The target is a CtsR family transcriptional regulator from Weissella, possibly a single domain of it.

Target sequence: MTSKNMTDIIEAYLLQLLQSQSVVEIRRVELAQRFEVVPSQINYVLRTRFSTHRGYLVDSKRGGSGYIKIARIDEDARSHQLKAMLKMVSQQMTVQTSQELLQIIQDMELMTAREVELVATLLRPASLNRNSAKDGDQTRAHLMQELIERLRFEIIQEGE

Starting minibinder: DDDDEDEKELEALIKALLEPNPGPGAEIVAKKLKKILNFGPKKRRKYLDIFKEALERQKEQQQ

Nothing was measured in the lab: every structure and outcome here is a computed prediction.

## Candidate 1

L17→Y with F51→N was predicted to weaken binding. The binder's L17 (first helix) had rested against target Q16, and its F51 (third helix) against target I9, A12 and Y13. The candidate could not be placed reliably. Small, polar asparagine seemed a poor match for that hydrophobic patch, but neither substitution was tested alone.

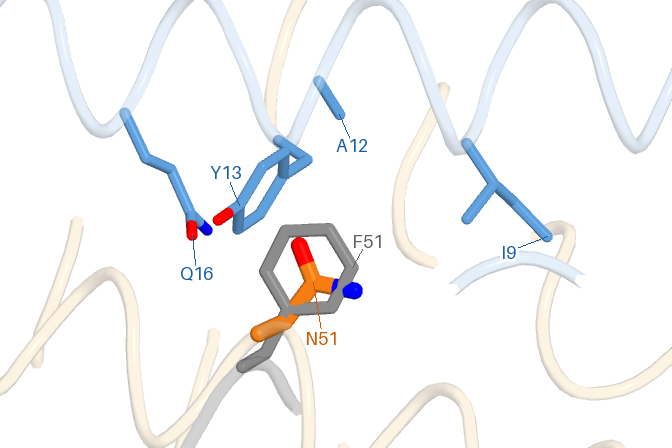
F51→N near target I9, A12, Y13 and Q16, with the old side chain gray, the new one orange and target residues blue. These views use one predicted model apiece and draw its polar contacts as dashes; the text follows the consensus of the predictions, so the two can differ.

## Candidate 2

K32→L was strongly disfavored by the calculation. From the binder's second helix, K32 had formed salt bridges with target D8 and E11, despite the like charge of target R49 nearby. With leucine, the binding pose became uncertain, suggesting that pairing with the two acids mattered more than relieving any repulsion.

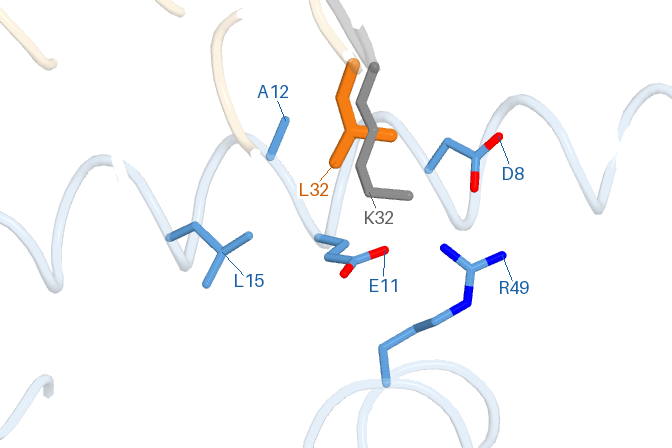
K32→L beside target D8, E11, A12, L15 and R49.

## Candidate 3

N21→Y with V29→I was predicted to boost binding greatly. In a binder loop, N21 had only grazed target Q19, whereas tyrosine lay against Q19 and S20 and made a backbone hydrogen bond to Q19. In the second helix, isoleucine kept valine's contact with target L15 and also reached Q19.

Elsewhere, binder L33 met target A12, while binder Q58 left target S20. The larger side chains plausibly covered more surface, though their contributions could not be separated. This candidate became the incumbent.

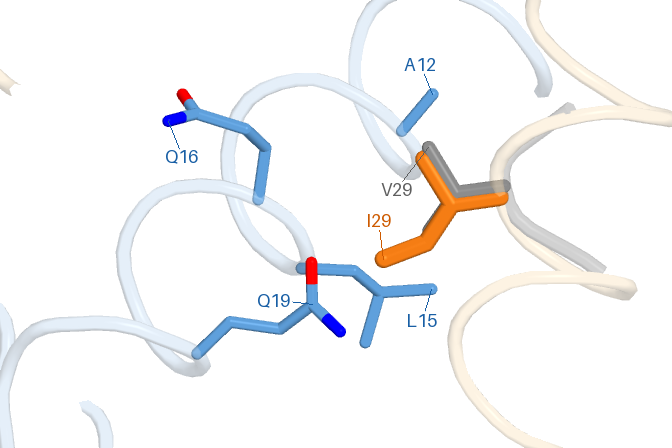
V29→I among target A12, L15, Q16 and Q19.

## Candidate 4

The predicted effect of F39→W was strongly negative. F39, in the loop after the binder's second helix, had nestled against target N5, M6 and I9. No dependable complex emerged with tryptophan, whose larger ring may not have fitted the space.

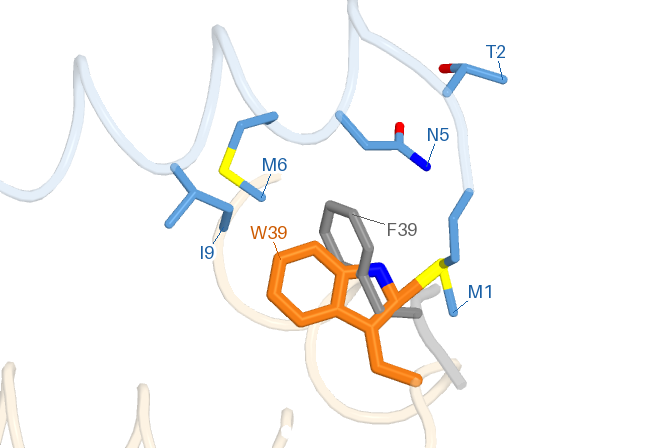
F39→W near target M1, T2, N5, M6 and I9.

## Candidate 5

A26→Y with Q58→Y was predicted to diminish binding sharply. In the incumbent, A26 (second helix) and Q58 (third helix) had only brushed target Q19 and Q16, respectively. The candidate's placement was unreliable. Crowding by either ring was possible, but such faint original contacts did not explain the loss.

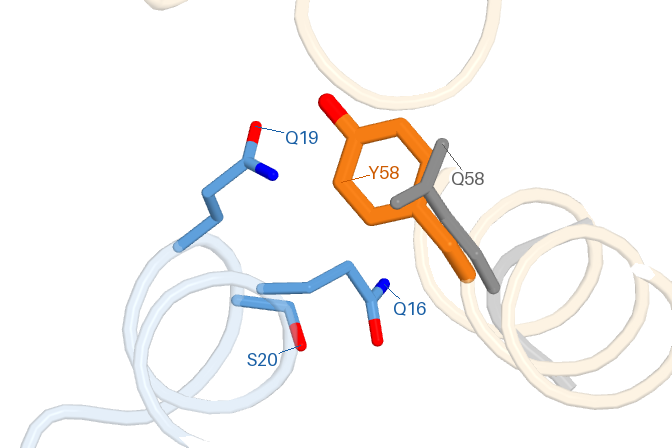
Q58→Y beside target Q16, Q19 and S20.

## Candidate 6

F39→E was predicted to weaken binding severely. It put a charge where the binder's phenyl ring had met target N5, M6 and I9, and the model found no convincing arrangement. Burying a carboxylate against methionine and isoleucine would probably be costly.

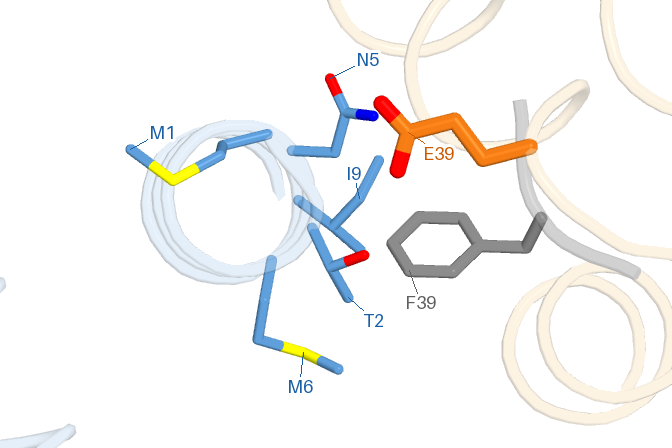
F39→E laid onto the earlier design's pose, near target M1, T2, N5, M6 and I9.

## Candidate 7

The calculation disfavored L18→H. Leucine, in the binder's first helix, had skimmed target Q19, while histidine made no consistent target contact. Binder Y21 lost its backbone hydrogen bond to Q19, although binder Y47 gained one to the backbone of target F35 and binder Q58 returned to target S20. These mixed shifts offered no clear explanation.

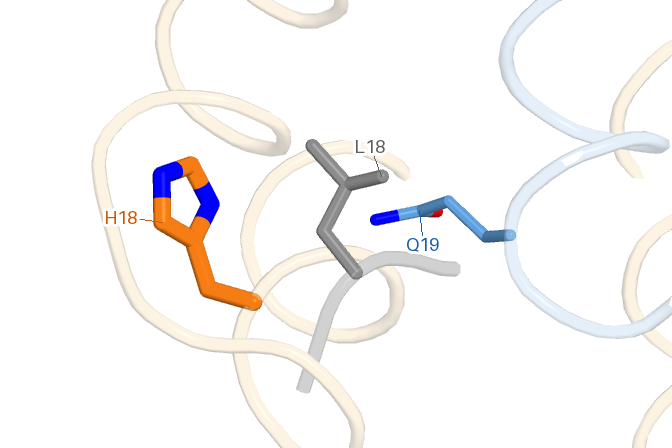
L18→H near target Q19.

## Candidate 8

For L18→M with F51→I, the predicted effect was negative. Methionine grazed target Q19 much as leucine had. Isoleucine, however, kept only a faint contact with target Y13, where phenylalanine had covered I9, A12 and Y13.

Binder K35 gained contact with target N5, and binder Y47 hydrogen-bonded to the target's F35 backbone, without rescuing the candidate. Lost coverage at position 51 seemed the likelier cause, though it was not isolated.

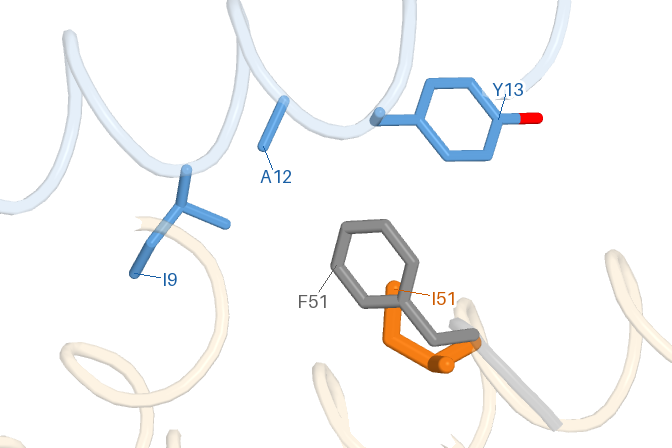
F51→I facing target I9, A12 and Y13.

## Candidate 9

K35→Y with I36→Y was heavily disfavored by the calculation. In the binder's second helix, K35 had made a salt bridge with target D8 while lying near the like-charged target K4, and I36 had leaned on target I9. The resulting pose was not trustworthy. Lost charge pairing, added bulk or both could have been responsible.

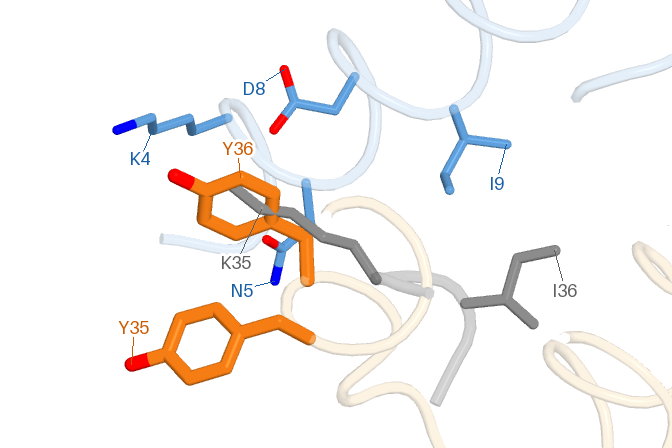
K35→Y and I36→Y laid onto the earlier design's pose, near target K4, N5, D8 and I9.

## Candidate 10

A26→S was predicted to strengthen binding. Alanine had hardly reached target Q19, but serine hydrogen-bonded to it, while binder Y21 gave up its backbone bond to the same residue. A small hydroxyl apparently suited the glutamine amide while adding little bulk. This candidate became the incumbent.

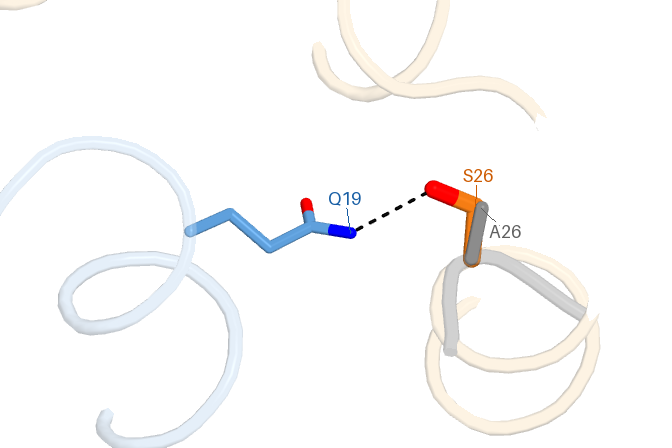
A26→S next to target Q19.

## Candidate 11

Q61→S left predicted binding essentially unchanged. Near the end of the binder's third helix, glutamine had made glancing contact with target S20 and Q21, and serine made none that persisted. The position appeared peripheral, and the incumbent stayed.

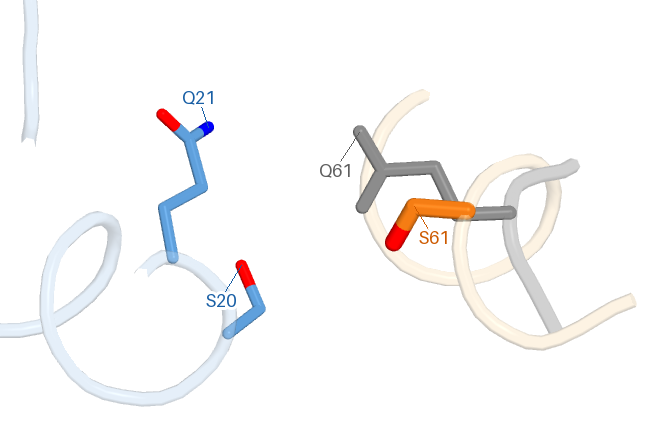
Q61→S near target S20 and Q21.

## Candidate 12

K32→L with Y47→F had a large negative predicted effect. Binder K32 had paired with target D8 and E11, and Y47, in the third helix, had sat against target M6 and F35. The complex could not be modelled with confidence. K32→L had done similar damage alone, so the result said little about Y47→F.

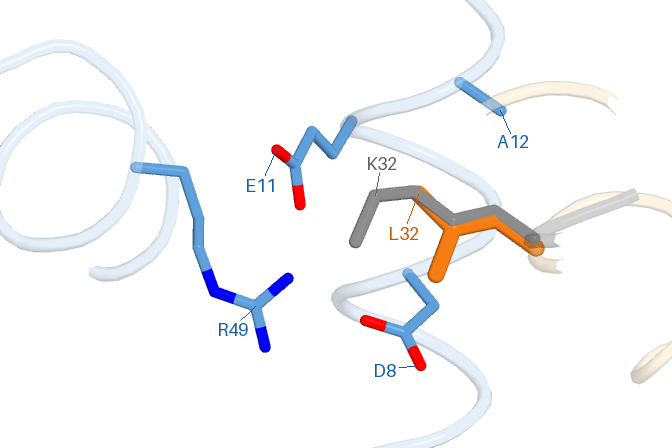
K32→L laid onto the earlier design's pose, beside target D8, E11, A12 and R49.

## Candidate 13

G25→K with F39→W was predicted to diminish binding greatly. G25, early in the binder's second helix, had scarcely met target Q19, while F39 had covered target N5, M6 and I9. No reliable pose was found. Tryptophan's earlier showing could account for this, leaving the lysine's effect unknown.

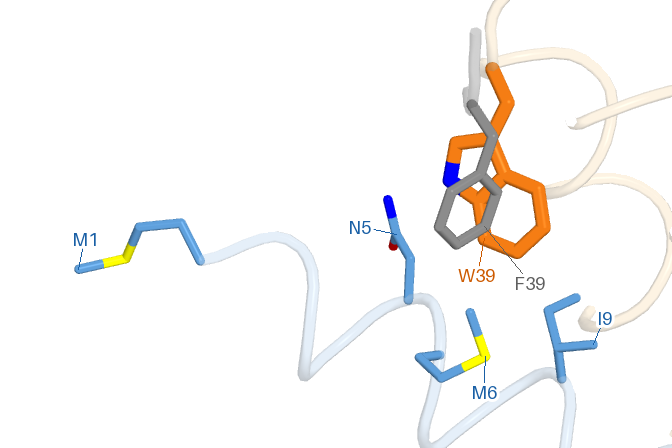
F39→W near target M1, N5, M6 and I9.

## Candidate 14

The calculation strongly disfavored F39→S with Y47→A. Both binder rings had touched target M6, with F39 also reaching N5 and I9, and Y47 reaching F35. Without them the docking was uncertain. Two such small side chains presumably left the hydrophobic surface uncovered, though neither could be singled out.

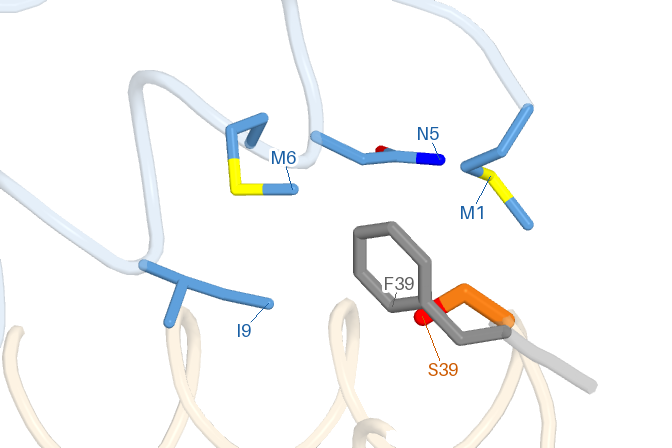
F39→S laid onto the earlier design's pose, near target M1, N5, M6 and I9.

## Candidate 15

I50→Y was predicted to weaken binding substantially. From the binder's third helix, isoleucine had fitted against target Y13, R34 and F35. Tyrosine retained only R34, adding a hydrogen bond to its backbone, and binder R57 was no longer close to that like charge. Neither change apparently made up for losing two aromatic partners.

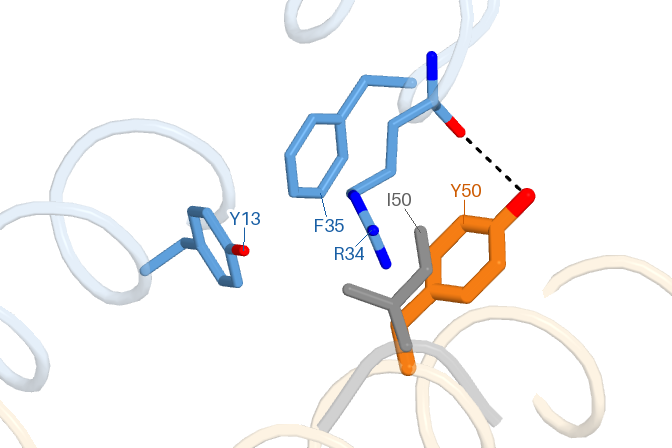
I50→Y among target Y13, R34 and F35.

## Candidate 16

I28→K with A54→V was favored by the calculation. In the binder's second helix, I28 had lacked any lasting target contact. Lysine formed a salt bridge with target E11 and lay along L15, albeit near the target's positively charged R54.

In the third helix, A54 had only skimmed target Y13 and Q16, whereas valine settled against target Y13 and L17. The binder's own L17 also gained a backbone hydrogen bond to target Q16. Either the charge pair or the fuller hydrophobic fit could have helped, and both substitutions entered the incumbent.

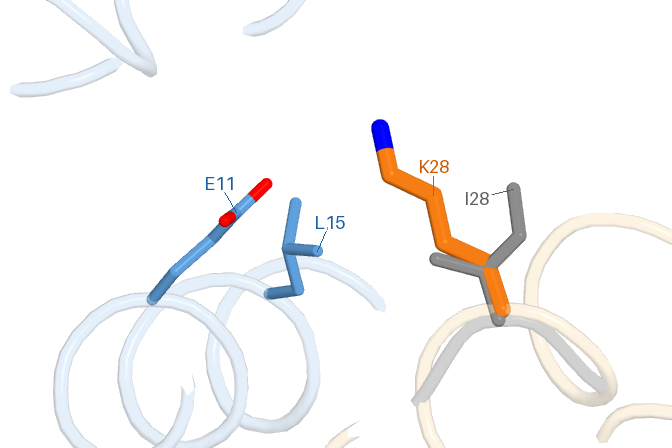
I28→K beside target E11 and L15.

## Candidate 17

G25→V with Y47→F made no appreciable difference to predicted binding. Valine reached target Q19, which glycine no longer touched consistently, and binder I29 picked up target Q16. Phenylalanine preserved tyrosine's contacts with target M6, I9 and F35, hinting that the ring mattered more than the hydroxyl. The incumbent was retained.

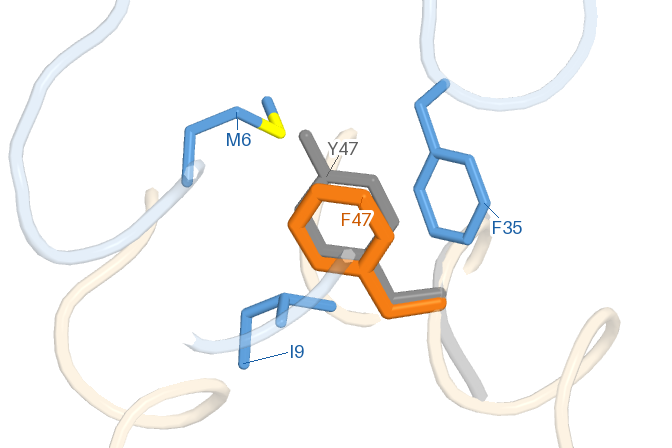
Y47→F against target M6, I9 and F35.

## What the predictions favor

The best design was candidate 16, carrying N21→Y, A26→S, I28→K, V29→I and A54→V. It had a confidently modelled interface and was predicted to bind far better than the starting minibinder.

Final sequence: DDDDEDEKELEALIKALLEPYPGPGSEKIAKKLKKILNFGPKKRRKYLDIFKEVLERQKEQQQ

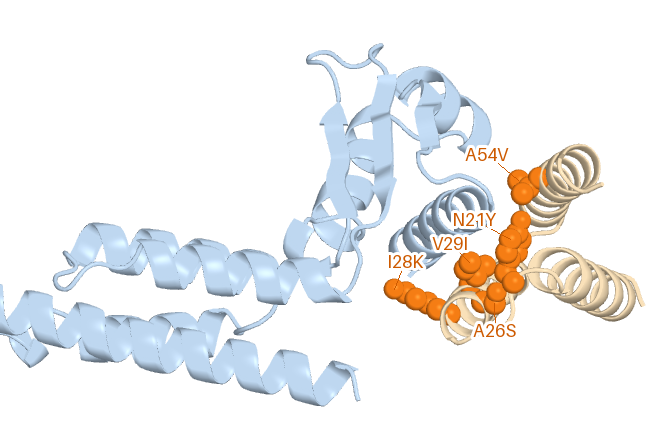
The final complex, with the target pale blue, the binder pale orange and side chains that differ from the start as orange spheres.

The predictions favored closely fitted hydrophobic side chains over target M6, I9, A12, Y13, L17 and F35. On the binder, that meant phenylalanine at 39, isoleucine at 50 and, on evidence from paired substitutions, phenylalanine at 51, an aromatic ring at 47 and valine at 54, with L33 and I36 alongside.

Target D8 and E11 were best met by lysines, most clearly binder K32, joined by K28 and K35. Around target L15, Q19 and S20, the calculation preferred binder Y21 and I29 together, a small hydrogen-bonding serine at 26, and leucine over histidine at 18.

The main things to avoid were removing the charge at 32, putting tryptophan or glutamate at 39, and placing tyrosine at 50. Candidates that shrank the rings at 39, 47 or 51 to nonaromatic residues, or put paired tyrosines at 26 and 58 or at 35 and 36, were also disfavored.